# A nanobody against a DUF1805 protein

The target was a DUF1805 domain-containing protein from Bacillota, possibly a single domain of a longer chain. The binding site spanned two helical stretches, their neighbouring loops and a pair of strand residues, mixing hydrophobic surface with charged side chains and accessible backbone.

Target sequence: MVINVQNIELKKGSVLGIEIDYPKTKFLSITVSNIGYVMCGILDVKILDALHLERRIIAAKIPGASNLMDLLSLQITEVTETAAKIGIKVGMTGEEAINGMLDAKIPK

Starting nanobody: QVQLQESGGGLVQAGGSLRLSCAASGSTESIYFSGWYRQAPGKEREFVAAIFRRGTTYYADSVKGRFTISRDNAKNTVYLQMNSLKPEDTAVYYCAVMLYDPNRPFYWGQGTQVTVSS

The predicted pose of the binder on its target:
Amino acid sequence: MVINVQNIELKKGSVLGIEIDYPKTKFLSITVSNIGYVMCGILDVKILDALHLERRIIAAKIPGASNLMDLLSLQITEVTETAAKIGIKVGMTGEEAINGMLDAKIPK
Amino acid sequence: QVQLQESGGGLVQAGGSLRLSCAASGSTESIYFSGWYRQAPGKEREFVAAIFRRGTTYYADSVKGRFTISRDNAKNTVYLQMNSLKPEDTAVYYCAVMLYDPNRPFYWGQGTQVTVSS
């Protein structure tokens, strides 16, 4: 399998999980549409802030994830400056951060 | 545009309580995040607490269990109930909001001083 995309149902809403198999590398992310994302250990948070700070990216890094459910249960080790501004912090689980992002969406 | 006005700061003895208020006016319907921050002299501004539009809350570890953020949507006002205050809580407290907009504009209040004496 090269790409797996799945809808994940959480108590506060649905999010999009993405898994991509590269040689010796698994890319994992969960995104809340138009708000932000959590991502596996390949995310370079420092580059997002250093080169793209004006974009106000809300993102968090969760190393050690082997699957999408790990992104929900394991702890964040790095956050973008904008994520920190809204209270997303090191030591939260991915699900805790995603709950704030889901709460930030304006329903249609 | 959103304008923010903090109130409720003051001088209190250690162990006491204060309630800060942050009244929002202007284009408030697109606020999806409201938060409290503080800045002590010579230090960087730090996150204290947040409340999102549908009620999710976050707290800094240093205030968790002592401070409570809440909101009254009818008054467009966010509150910070501060209990069991310590001298280390002495700072200027700022409220801020982020709007749901592609540019994610972030608006700050002017701040209210909280001083906790030993």

Residues are numbered sequentially along each chain, without an antibody numbering scheme. All structures and binding effects here are model predictions, and experiments might show something different. Each candidate carried one substitution and was compared with the baseline, the best design up to that point.

## CDR1 against the helix at target I86

Let's begin with F33N in CDR1, which badly hurt predicted binding. The nanobody's F33 had packed against target I86, whereas with asparagine the complex could not be placed reliably. A small polar amide was probably a poor partner for that hydrophobic side chain.

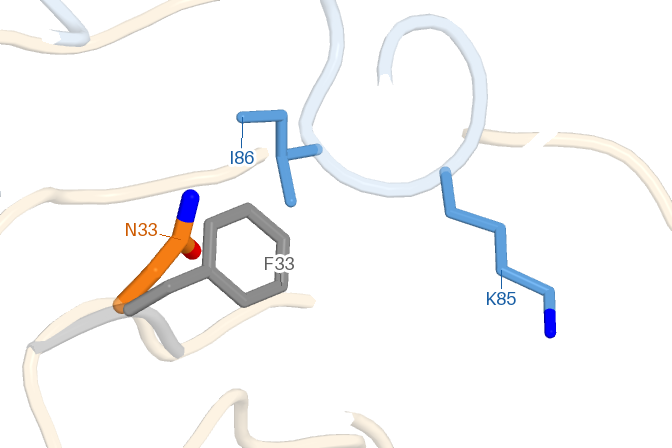
F33N, overlaid on the earlier pose near target K85 and I86, with the old side chain gray, the new one orange and target residues blue. The close-ups each come from a single predicted structure, whose polar contacts are dashed; a bond that most other predictions lack is treated as absent in the text.

## The two flanks: CDR3 and the CDR2 turn

When R104Y was introduced into CDR3, predicted binding was greatly weakened. The arginine had hydrogen-bonded to the backbone of target N34, I35 and R56 while lying against I35, R56 and I58. Tyrosine only grazed target R56, and the nanobody's R53 also lost its contact with target I106. Arginine carries several hydrogen-bond donors on a flexible stem, an arrangement that a rigid ring apparently could not replace.

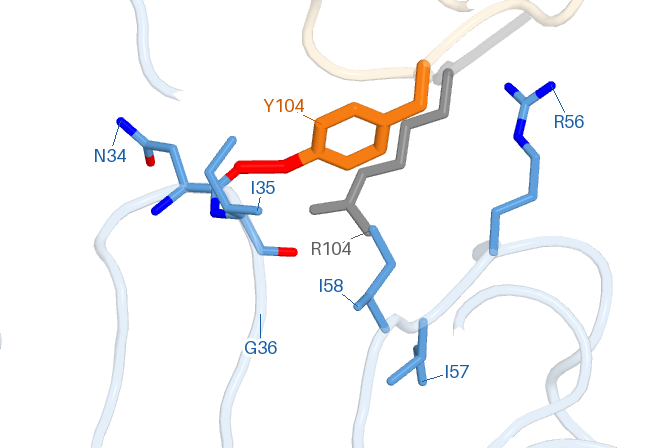
R104Y beside target N34 to G36 and R56 to I58.

In the modelled complex, the F106D candidate bound far less favorably than the baseline. This CDR3 phenylalanine had rested against target K85, and aspartate left no dependable pose. An acid beside a lysine looks attractive, but lysine also has a long hydrocarbon stem, which may have been what the ring used.

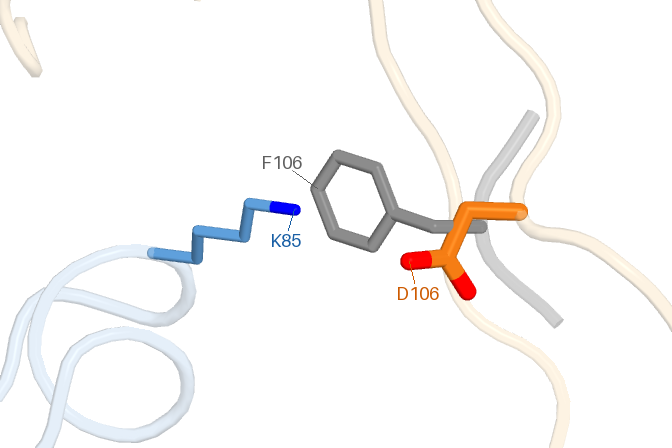
F106D, overlaid on the earlier pose beside target K85.

With R54P in CDR2, the predicted grip on the target loosened sharply. The arginine had hydrogen-bonded to the backbone of target L102 and engaged target D103 through packing, a salt bridge and a backbone hydrogen bond. No convincing pose emerged with proline, which lacks both the charge and a backbone NH and could also have distorted the turn.

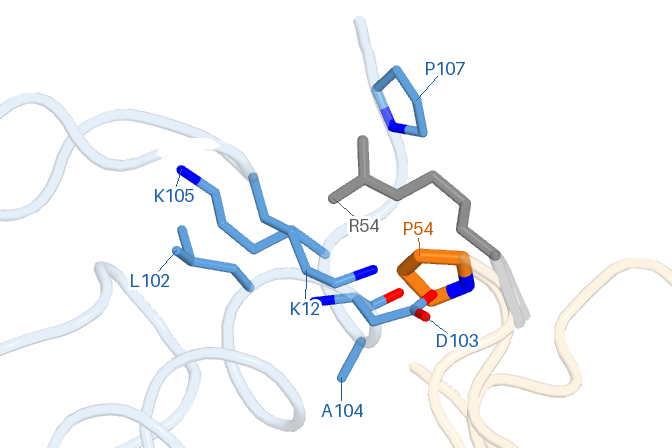
R54P, overlaid on the earlier pose near target K12, L102 to K105 and P107.

Next came F106Y in CDR3, which did severe damage to predicted binding. The phenylalanine's contact with target K85 gave way to an uncertain pose, although only a hydroxyl had been added. Together with the aspartate result, this suggested a position intolerant of polar groups, but the contacts did not reveal why the penalty was so large.

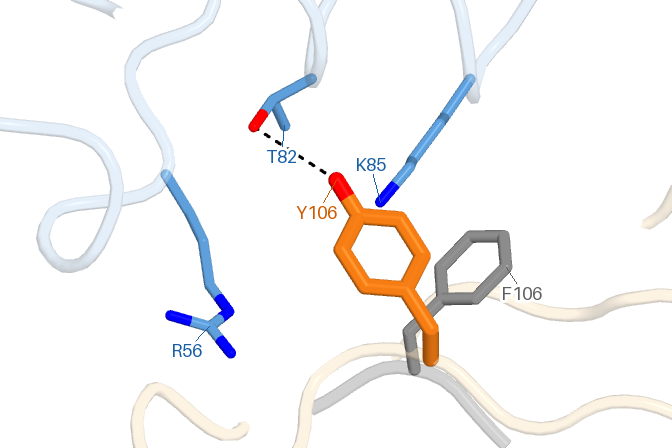
F106Y among target R56, T82 and K85.

Introducing P105E into CDR3 improved predicted binding, and this candidate became the baseline. Proline had made no consistent contact, and glutamate merely brushed target R56. Elsewhere, the nanobody's Y32 gained packing on target I106, its R54 lost a backbone hydrogen bond to target D103, and its K64 came near the like-charged target K89. These shifts did not clearly explain the gain. A less constrained loop or a general attraction to target R56 could have contributed.

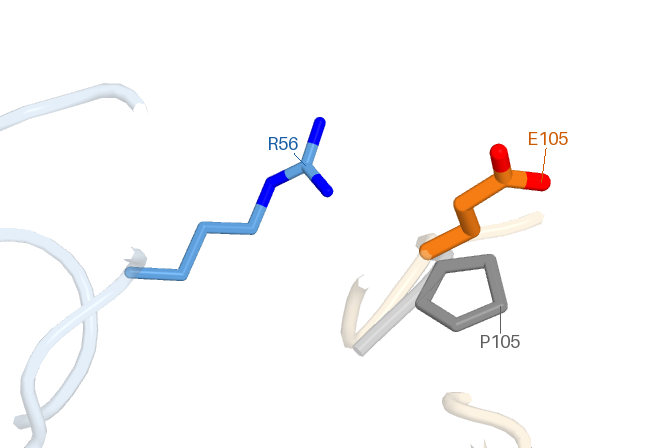
P105E beside target R56.

## CDR1 near target A104

In the modelled complex, the Y32M candidate bound far more favorably than the baseline and replaced it, keeping P105E. Tyrosine had packed on target A104 and I106, while methionine kept A104 and reached I35 instead of I106. A flexible, nonpolar chain may have fitted this hydrophobic patch better than a ring.

CDR2 adjusted too. Its R53 and R54 gained backbone-to-backbone hydrogen bonds with target D103, and its T56 traded a hydrogen bond to target K12 for one to the backbone of target N99. Part of the benefit may therefore have come from how the neighbouring loop settled.

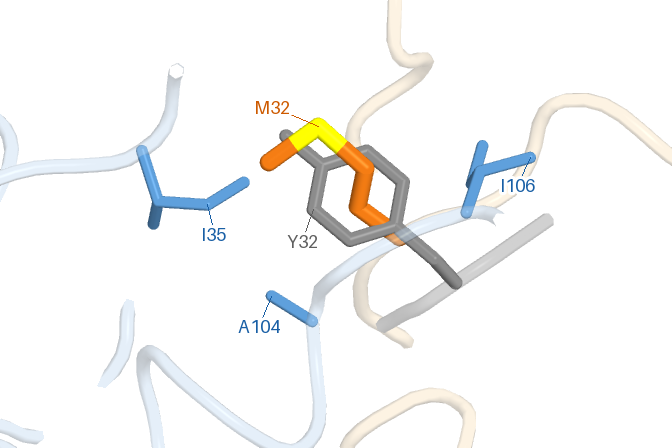
Y32M among target I35, A104 and I106.

## Polar contacts at target D103 and R56

The predicted grip loosened with R54Y in CDR2. Tyrosine kept the backbone hydrogen bond and packing with target D103, and added packing on target P107. It gave up the salt bridge to D103 and the arginine's hydrogen bonds to the backbone of target K12 and L102. As with proline, the loss pointed to a role for arginine's charged tip, though retaining the backbone bond may have softened the penalty here.

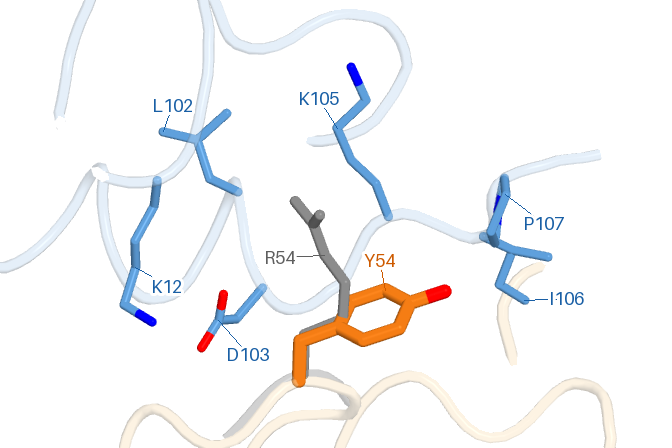
R54Y near target K12, L102, D103 and K105 to P107.

Consider T56Y, also in CDR2, which hurt predicted binding. Threonine had packed on target N99, G100 and D103, hydrogen-bonding to the N99 backbone and, through both side chain and backbone, to D103. Tyrosine kept the packing and added target K12, but of those bonds only the one from its own backbone survived. The nanobody also lost the M32 contact with target I35 and the R54 bond to target L102. A hydroxyl close to the main chain seemed to matter more than extra bulk.

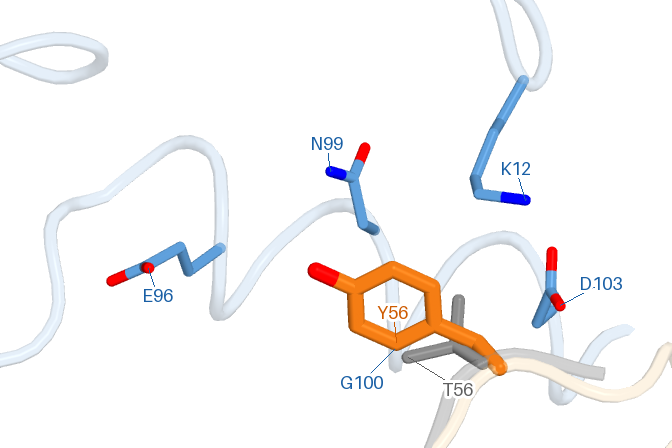
T56Y among target K12, E96, N99, G100 and D103.

When R104E was introduced into CDR3, predicted binding weakened. Glutamate made only glancing contact with target R56, losing the arginine's packing and all its hydrogen bonds to the target backbone. The nanobody's E105 gained a salt bridge with target R56, while its M32 lost target I35 and its T56 lost the bond to target N99. A carboxylate cannot donate to backbone carbonyls, so this result, like the tyrosine one, suggested a need for arginine's reach and donors.

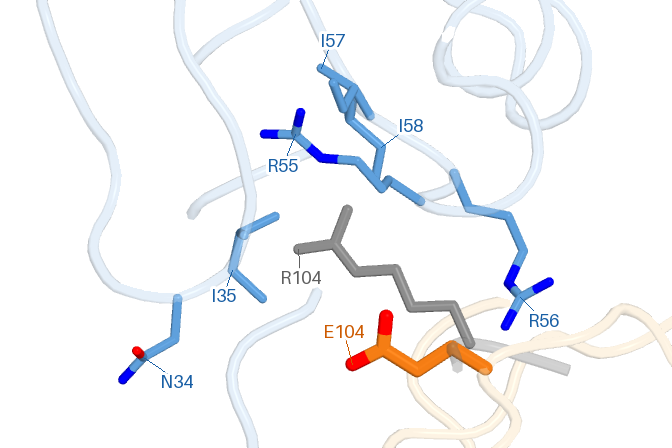
R104E beside target N34, I35 and R55 to I58.

## The surface around target I86 and G87

In the modelled complex, the F33L candidate bound about as favorably as the baseline, which was retained. Leucine packed on target I86 just as phenylalanine had. The framework's F47 also picked up that residue, and the nanobody's T56 lost its bond to target N99. Set beside asparagine, leucine suggested that this CDR1 position needed a hydrophobic side chain but not necessarily an aromatic one.

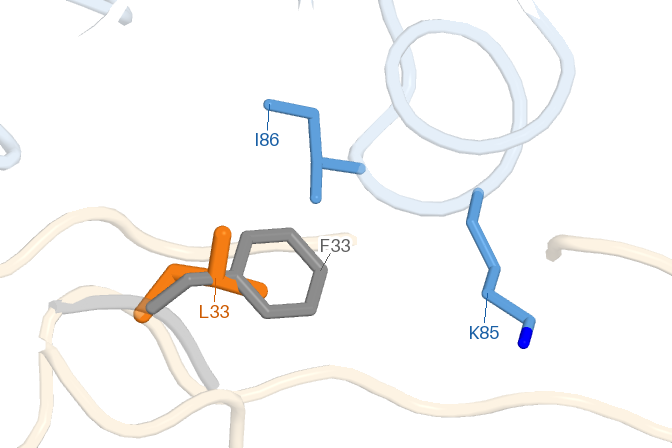
F33L beside target K85 and I86.

With Y58I in CDR2, the predicted grip loosened dramatically. Tyrosine had packed on target G87, I88, M92 and G100 and hydrogen-bonded to the backbone of target E96, A97 and G100. Isoleucine retained only the packing on G87 and M92. The salt bridge from framework D61 to target K89 also disappeared, as did the nanobody's T56 bond to target N99. Tyrosine probably suited this spot because its ring spanned the surface and delivered a hydroxyl to the helix backbone.

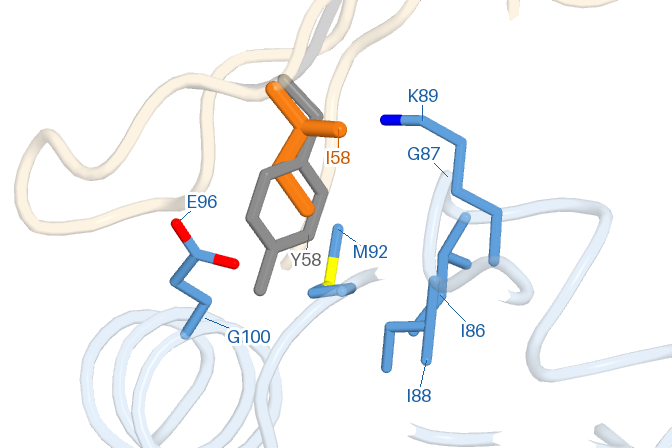
Y58I among target I86 to K89, M92, E96 and G100.

## Around target D103 and I106

Turning to CDR3, Y100R made essentially no difference to predicted binding and was not kept. Arginine packed on target I106 as tyrosine had, presumably through its hydrocarbon stem. The nanobody's M32 lost contact with target I35 at no evident cost, so that contact alone was unlikely to explain the earlier benefit of methionine.

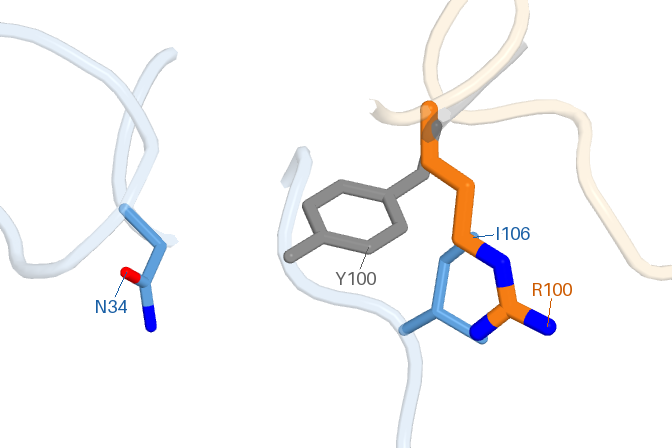
Y100R near target N34 and I106.

Introducing T56E into CDR2 greatly weakened predicted binding. Glutamate formed a salt bridge with target K12 and kept threonine's packing and its backbone bond to target D103. However, it lost the other hydrogen bonds to target N99 and D103 and placed a negative charge beside D103. Both replacements for threonine had thus lost the same bonds, and charge repulsion plausibly made this one worse.

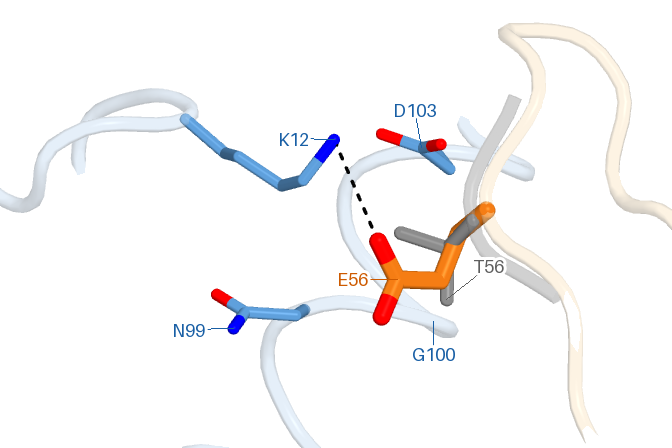
T56E among target K12, N99, G100 and D103.

## The margins of CDR1 and CDR2

In the modelled complex, the S30G candidate bound about as well as the baseline and was set aside. Serine and glycine alike only skimmed target I106, so this CDR1 side chain appeared to contribute little. The nanobody's R54 and T56 lost their bonds to the backbone of target L102 and N99, respectively, without an apparent penalty.

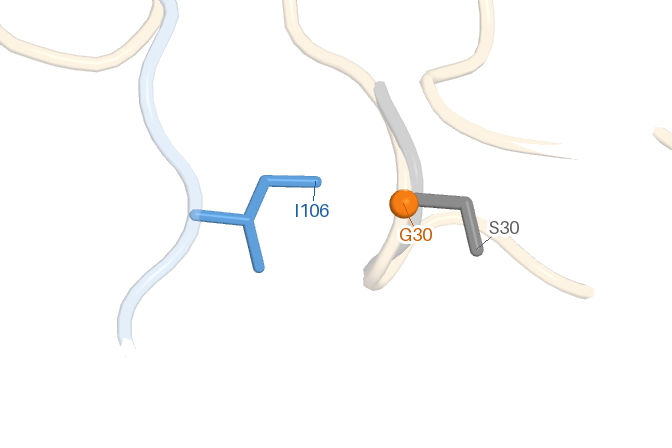
S30G beside target I106.

With Y59F in CDR2, the predicted grip neither tightened nor loosened appreciably, and the baseline stood. Both residues hydrogen-bonded to target K89 through their own backbone, which probably explained why the hydroxyl was dispensable.

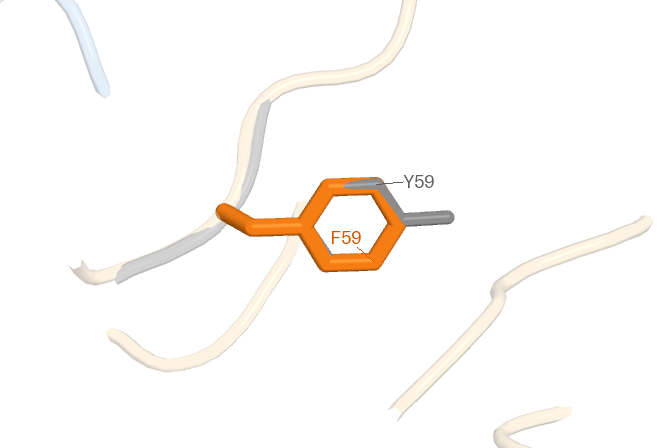
Y59F, with no target residue close enough to be drawn.

## What the target favored

The best design combined P105E and Y32M. It was predicted to bind far better than the starting nanobody, with a confidently modelled interface.

Final nanobody: QVQLQESGGGLVQAGGSLRLSCAASGSTESIMFSGWYRQAPGKEREFVAAIFRRGTTYYADSVKGRFTISRDNAKNTVYLQMNSLKPEDTAVYYCAVMLYDPNREFYWGQGTQVTVSS

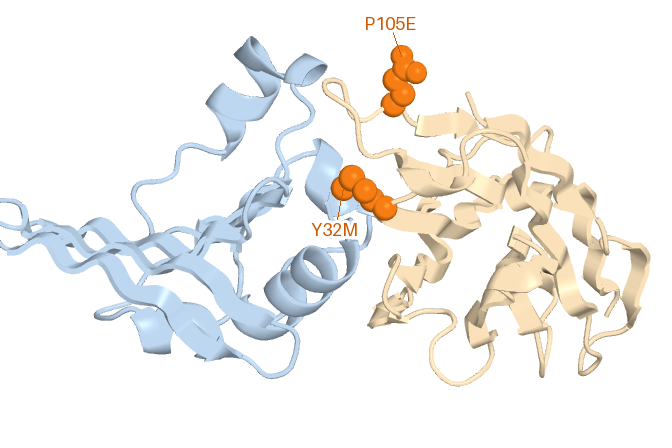
The whole final complex, with the target pale blue, the nanobody pale orange and the side chains that differ from the start as orange spheres.

The predictions favored three polar anchors in CDR2: R54 pairing with target D103, the compact T56 hydrogen-bonding to that same aspartate, and Y58 reaching the backbone of target E96, A97 and G100. In CDR3, they favored R104 against the target backbone at N34, I35 and R56, with glutamate preferred over proline next door at position 105.

Nonpolar side chains completed the predicted interface: methionine at nanobody position 32 near target I35 and A104, phenylalanine or leucine at 33 against target I86, and phenylalanine at 106 against target K85 and I86. Nanobody positions 30, 59 and 100 each tolerated the one alternative tried.

The predictions argued against polar groups at nanobody positions 33 and 106, against replacing the arginines at 54 and 104 or the tyrosine at 58, and against bulk or negative charge at 56. A new salt bridge did not make up for lost hydrogen bonds in either modelled candidate that made that trade.